A nanobody against a DUF3786 domain-containing protein

The target is a DUF3786 domain-containing protein from Bacillota, possibly a single domain of it, with this sequence: MVSLKTNLEAIEAMLYFWDATKDKEKVNEQFLNNLAELPVMKLVYDDEFTAESVRRILSGITNREPIRPANRKEGRFFNNNLWMLEDLSLTAEMAQPIKKLNLDALANELSQEFSQERKITVYFAPLHLEEVYVKPDALIINFFRLQPDFAGGVNVAGQPLLDYLTARLREMLG

The binder is a 114-residue nanobody, numbered sequentially along its chain, that starts as: QVQLVESGGGLVQVGGSLRLSCVVSGSIDDLDLIGWYRQAPGKRREMVADIIGDEFIDYAGSVKGRFTISRDNAKKTSYLQMNNVKPEDTGVYYCRLHLLRSYWGQGTQVTVSS

A model of the two together, with the target as the first chain:
Amino acid sequence: MVSLKTNLEAIEAMLYFWDATKDKEKVNEQFLNNLAELPVMKLVYDDEFTAESVRRILSGITNREPIRPANRKEGRFFNNNLWMLEDLSLTAEMAQPIKKLNLDALANELSQEFSQERKITVYFAPLHLEEVYVKPDALIINFFRLQPDFAGGVNVAGQPLLDYLTARLREMLG
Amino acid sequence: QVQLVESGGGLVQVGGSLRLSCVVSGSIDDLDLIGWYRQAPGKRREMVADIIGDEFIDYAGSVKGRFTISRDNAKKTSYLQMNNVKPEDTGVYYCRLHLLRSYWGQGTQVTVSS
């Protein structure tokens, strides 16, 4: 039986951050530290993108301080965050479909195709260059790669979100 | 005060080429975080290409292999070389510079005709 669930903790934190930063409200250090230490973020950190990268860049953005990214991943993360702040209506259109995402039908379909006992969490996270990370029991989608369509949904890499997720999950199970 | 002015837009035939320029004026040190965005009628503005620092360049999937972004820090100018253009490349092209905030140009129209 394949079990799927969605985890949006990082995106919920980012929506608060972008909204508070746009309104010039103070975002305290503890909030940024907690965000950088979320389980999904720890799954994707490497030598170039770390918890310190996240804390430093978001602190600079919310305090309106100059930021010099140290590398390509930090630079993309920085640019991605600034883009969200410029158009909060776009940000909301990116977020709404994943908040309503229901994976039950897909889990049933995959359970009929695969005999494995698997529990996979689908995360959305505020990433950088990479479109997706695949871990043994986690699929992590770069939130910044969501492209709103005209029907209230989102595409990733030119595919409707559910089609994209189905393909990635089949690859994980196959 | 930082100002960005795009130029080089116009009419181009499918499969043709066009080179856009973005001249940046004002008190700035370099173009570390400069990119090109575009907006087609009735659509949202989307990223086309970004330069981050000395060596990182990222492209939208729809233009990778066809478009090339570059910069000349001495001239404070970014370029977007558009090759093998397609009808879906039609739109207003904007350059964007990030410092403490985003600065945008006024845009230059690119129209791809058959």

The target site combines a positively charged region around Arg68, Arg72 and Arg76, a hydrophobic helical face of Phe78, Leu82 and Trp83, and the acidic Glu86 and Glu93. All structures and outcomes here are predicted, not measured. Each candidate is made from the best design so far and compared with it.

Binding with D50G+I52V+S102Y is predicted to worsen. Beforehand, binder Asp50 pairs with target Arg76, Ile52 rests against target Gly75 and Arg76, and Ser102 hydrogen-bonds to target Glu86. The candidate has no reliably modelled complex, and the three effects cannot be separated.

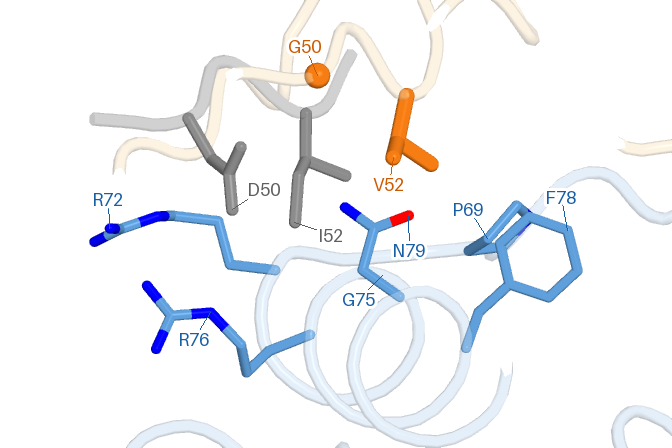
I52V and D50G near target Gly75, Arg76 and Asn79, with old side chains gray, new ones orange and target residues blue. The close-ups each come from a single predicted structure, whose polar contacts are dashed; a bond that most other predictions lack is treated as absent in the text.

The F56R variant is predicted to associate less readily than the starting design. In CDR2, Phe56 lies against target Arg72. Its replacement brings positive charge to an already positive region, so repulsion may be why no dependable binding arrangement emerges.

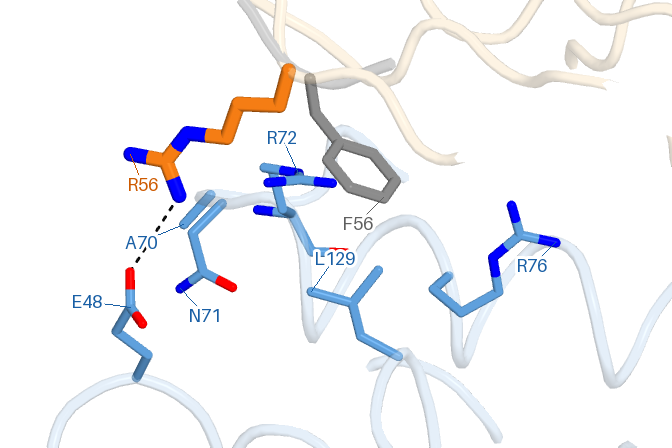
F56R beside target Asn71, Arg72 and Arg76.

After D32I, the binder is expected to hold the target more tightly. This CDR1 position trades a salt bridge with target Arg68 for packing against it, plausibly affordable because binder Asp30 still supplies a countercharge. Binder Leu33, Ile52 and Arg96 gain contacts with target Asn79, while framework Arg45 and Trp104 release target Trp83 and Glu86, respectively. D32I is kept.

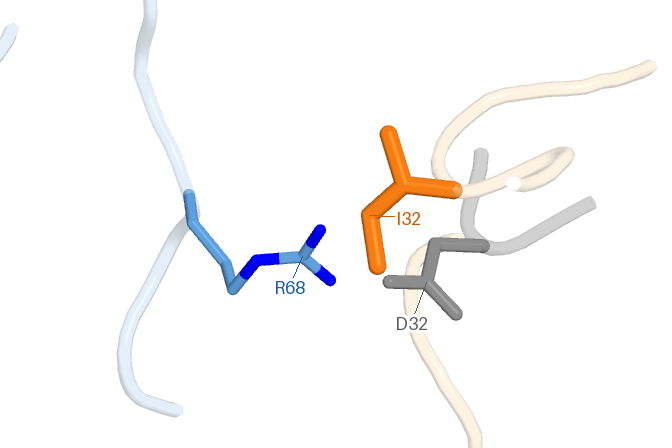
D32I beside target Arg68.

Introducing L33F decreases predicted affinity. In CDR1, Leu33 touches target Phe78 and Asn79, whereas phenylalanine touches Pro69 and Phe78. Binder His98 gains contact with target Asn79 as Ile52 loses it, suggesting that the larger ring shifts the surrounding fit.

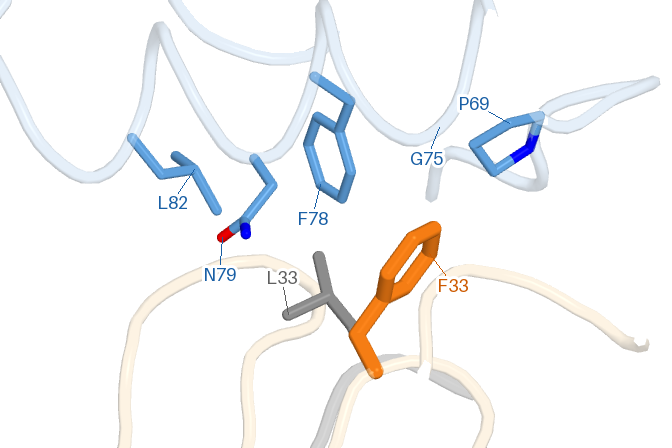
L33F among target Pro69, Phe78 and Asn79.

Predicted binding improves with D58E. In CDR2, Asp58 forms a salt bridge with target Arg76; glutamate pairs with Arg72 instead and lies against Arg76 and Leu129. Since binder Asp50 already serves Arg76, engaging a second arginine may be the advantage. D58E joins D32I in the best design so far.

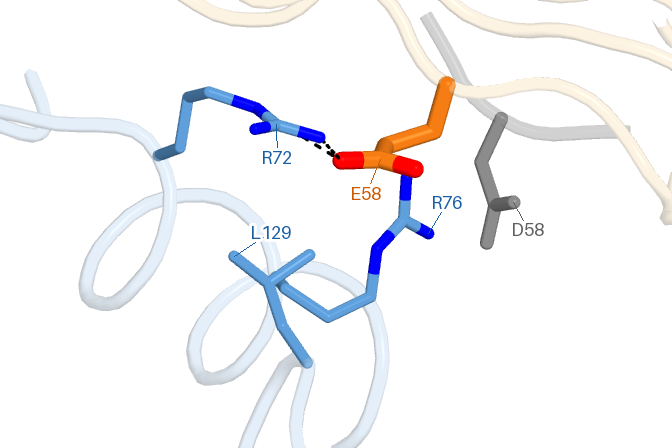
D58E with target Arg72, Arg76 and Leu129.

The I32V+L33T+I57V candidate is modelled as associating far less readily. Binder Ile32 normally contacts target Arg68, Leu33 covers target Phe78 and Asn79, and Ile57 in CDR2 only grazes target Arg72. Trimming nonpolar surface from CDR1 may be costly, but the candidate cannot be placed well enough to tell.

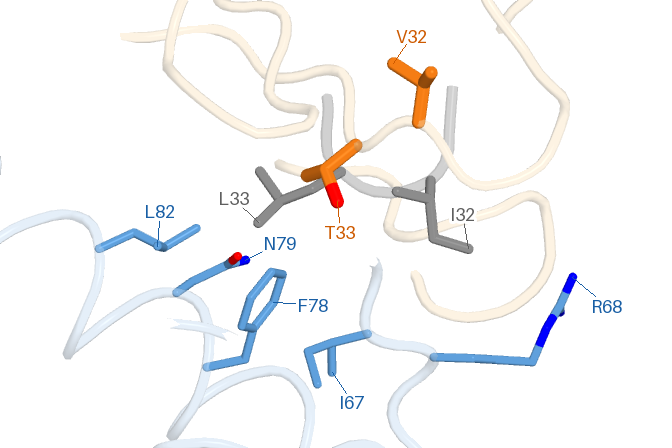
L33T and I32V near target Arg68, Phe78 and Asn79.

After D30S+D50E+I57L, the predicted hold is far looser. Serine removes the charge that pairs binder Asp30 with target Arg68, and glutamate lengthens Asp50, which bonds to target Arg76 and Asn79. Either could matter more than the marginal contact at binder position 57, though the new contacts are uncertain.

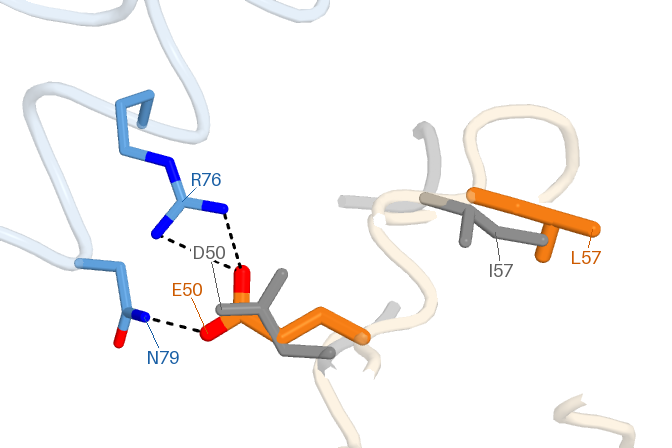
D50E and I57L with target Arg76 and Asn79.

Introducing D54Y+I57V+S102Y greatly decreases computed affinity. Bulky rings replace two polar binder residues: Asp54 in CDR2, paired with target Arg68, and Ser102 in CDR3, bonded to target Glu86. Peripheral Ile57 also shrinks. Without a trustworthy structure, no single change can be blamed.

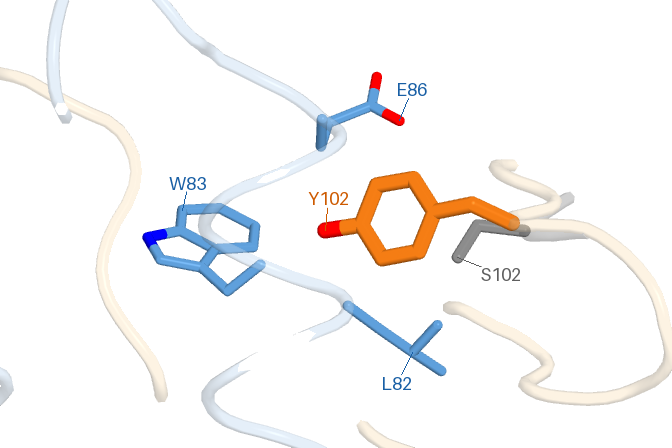
S102Y near target Leu82, Trp83 and Glu86.

Binding with F56S is predicted to worsen sharply. Binder Phe56 now spans target Ala70, Asn71 and Arg72. Serine probably offers too little surface to replace the ring, and the modelled binder finds no settled position.

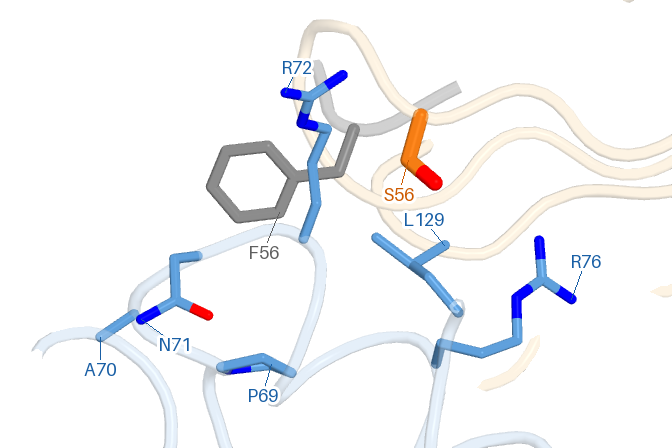
F56S beside target Ala70, Asn71 and Arg72.

The F56Y variant is expected to associate far less readily. Tyrosine merely adds a hydroxyl to the ring lying along target Ala70, Asn71 and Arg72, yet the complex becomes uncertain. The hydroxyl may lack room or a partner, but the contacts do not establish this.

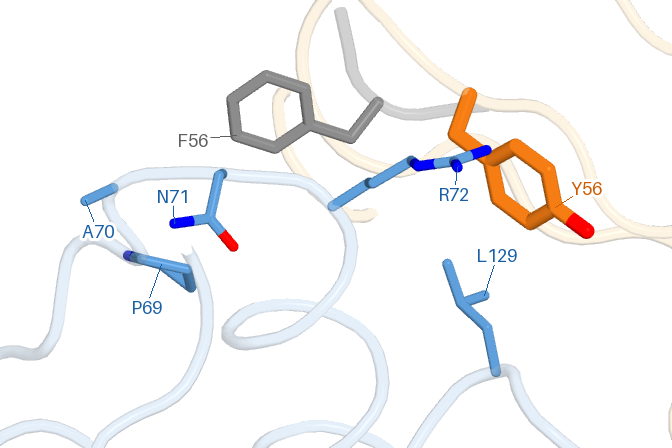
F56Y near target Ala70, Asn71 and Arg72.

After L100I, the binder is predicted to hold on far more loosely. In CDR3, Leu100 rests on target Glu65 and Pro66, whereas isoleucine meets only Arg64. Binder Leu33 and Asp50 also lose target Asn79, and Phe56 loses target Ala70. New contacts with target Pro69 and Arg76 apparently do not compensate.

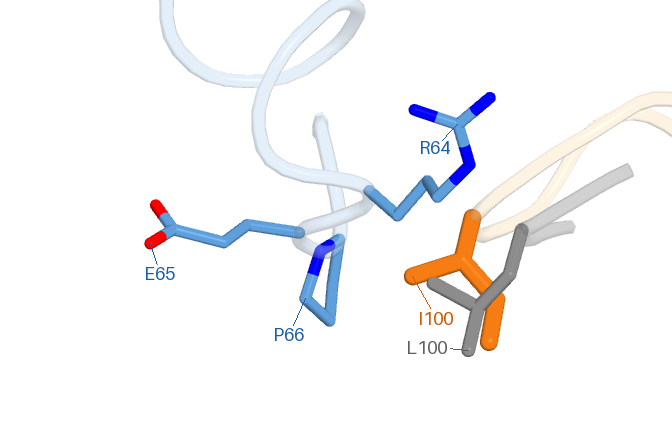
L100I against target Arg64, Glu65 and Pro66.

Introducing L33F+R96Q greatly lowers predicted affinity. Binder Leu33 sits on target Phe78 and Asn79, while Arg96 in CDR3 hydrogen-bonds to that asparagine and pairs with target Glu86. No credible complex results. L33F alone costs less in an earlier design, hinting that losing the arginine adds to the damage.

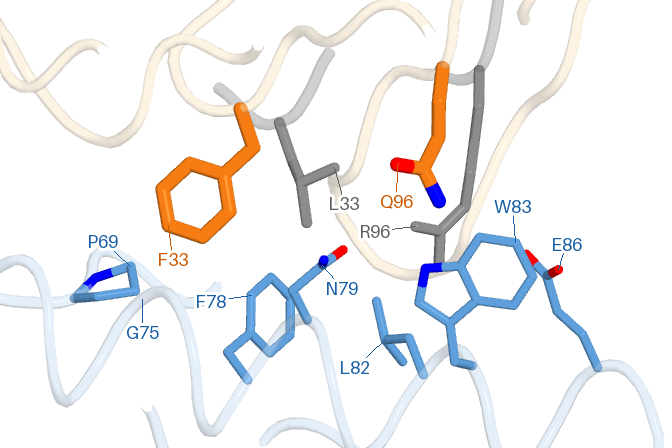
L33F and R96Q near target Phe78, Asn79, Trp83 and Glu86.

Modelled binding with D54E+S102E is far worse. The first change lengthens the binder acid paired with target Arg68; the second puts negative charge where serine bonds to target Glu86. Repulsion there is plausible, although the changes are not separated and their contacts are unresolved.

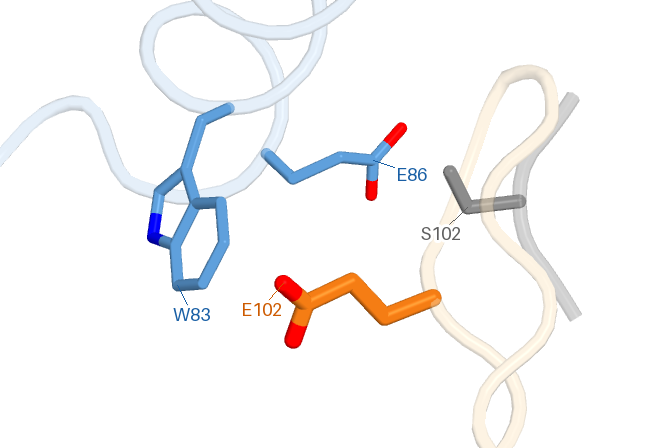
S102E beside target Trp83 and Glu86.

The S102H variant is predicted to associate far less readily. Here the serine bonded to target Glu86 is replaced on its own, and the binder again cannot be placed reliably. A need for a small hydrogen-bond donor would fit the tyrosine and glutamate candidates too.

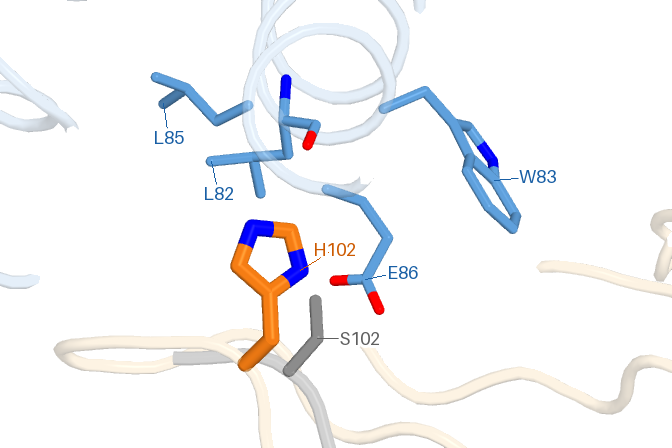
S102H among target Leu82, Trp83, Leu85 and Glu86.

After F56N+L100T, the binder is expected to hold on more tightly. Asn56 covers less of the target than phenylalanine, but stays against Arg72 and hydrogen-bonds to its backbone. Binder Thr100 keeps target Glu65 and Pro66 and adds Arg64. Target Glu86 gains packing from binder Trp104 but loses its salt bridge with Arg96. Either change could supply the benefit, and both are carried forward.

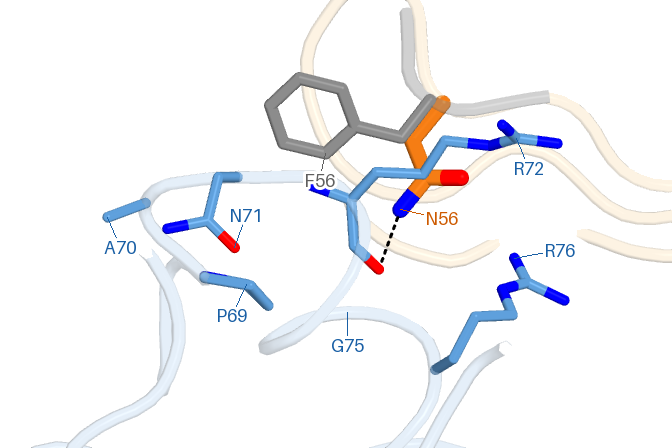
F56N near target Asn71, Arg72 and Gly75.

Introducing L99P sharply decreases computed affinity. This CDR3 position only brushes the target, around Pro66, with either residue. Proline may act by reshaping the backbone: binder Leu33 and Ile52 leave target Asn79, and Asn56 loses its hydrogen bond, although other contacts form, including the salt bridge from Arg96 to target Glu86.

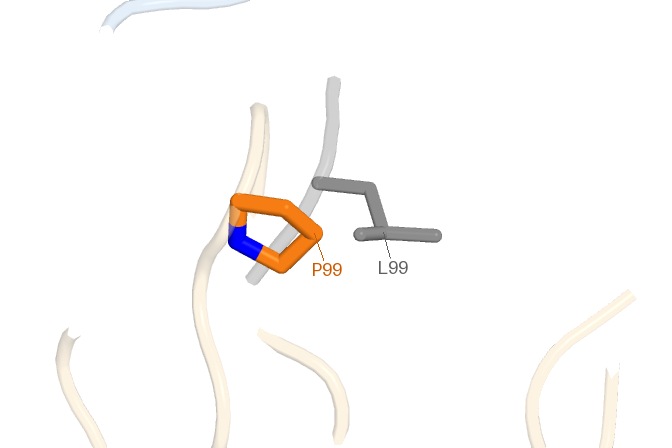
L99P, with no target residue close enough to be drawn.

Binding with I57L+E58D+H98N is predicted to improve. Binder position 57 goes from a glancing contact to a hydrogen bond between its backbone and target Arg72. The restored Asp58 pairs with both target Arg72 and Arg76, where glutamate pairs only with the first. In CDR3, Asn98 keeps histidine's contact with target Leu82 and trades Phe78 packing for a hydrogen bond to Asn79. These polar gains may together outweigh losses elsewhere, including those at framework Arg44. All three changes are kept.

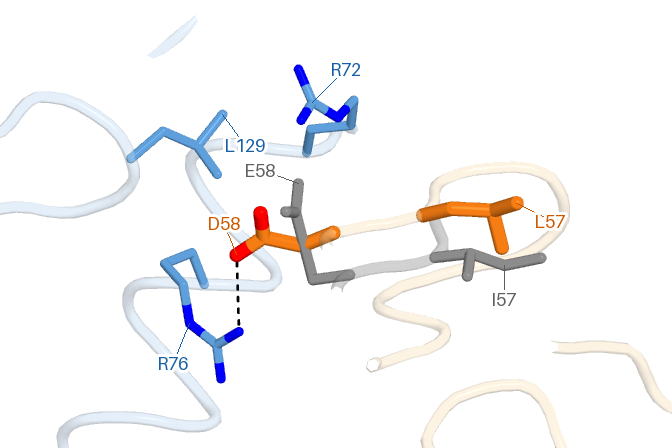
E58D and I57L with target Arg72, Arg76 and Leu129.

The L33I+L57Y+L99F candidate is modelled as associating far less readily. Binder Ile33 retains target Pro69 and Phe78, Tyr57 retains the bond to target Arg72, and Phe99 settles on target Pro66 where leucine only skims Phe78 and Leu82. These contacts do not explain the loss.

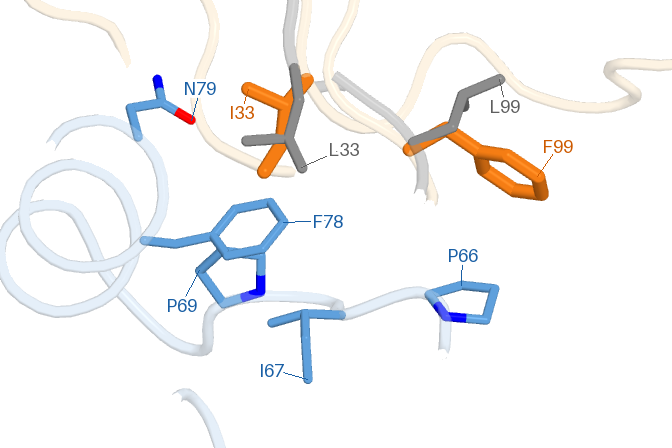
L33I and L99F near target Pro66, Pro69 and Phe78.

The best design overall carries D32I+F56N+I57L+H98N+L100T, with position 58 back at aspartate. Its interface is confidently modelled, and it is predicted to bind far better than the start. Its sequence is: QVQLVESGGGLVQVGGSLRLSCVVSGSIDDLILIGWYRQAPGKRREMVADIIGDENLDYAGSVKGRFTISRDNAKKTSYLQMNNVKPEDTGVYYCRLNLTRSYWGQGTQVTVSS

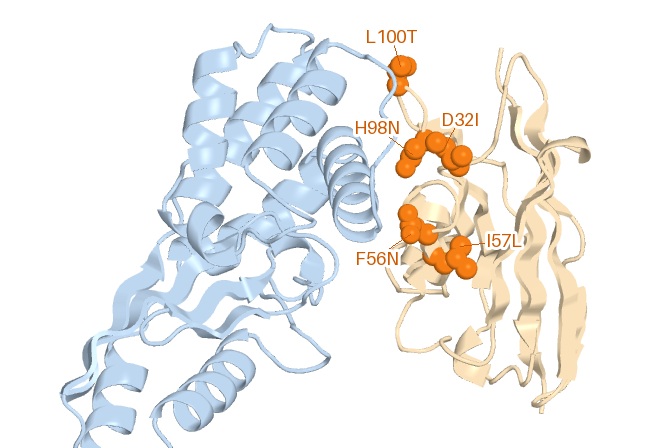
The whole final complex, with the target pale blue, the binder pale orange and side chains that differ from the start as orange spheres.

The predictions favor a binder that meets the target's arginines with acids: Asp30 and Asp54 for Arg68, Asp50 for Arg76, and Asp58 for both Arg72 and Arg76. Glutamate also serves at 58, so the preferred length may depend on its neighbors. Nonpolar binder residues complement these pairs, with Ile32 on target Arg68, Leu33 on Pro69 and Phe78, and Ile52 on Arg72, Gly75 and Arg76. Framework Tyr37 and Arg45 cover target Trp83, and Arg44 pairs with target Glu93.

Elsewhere the predictions favor particular polar groups: binder Ser102 and Arg96 at target Glu86, Asn56 at target Arg72, Asn98 at target Asn79, and Thr100 along target Arg64 to Pro66, although the last three are supported only in combination with other changes. On the binder, they disfavor larger residues at 102, phenylalanine at 33, proline at 99, isoleucine at 100, and arginine, serine or tyrosine at 56.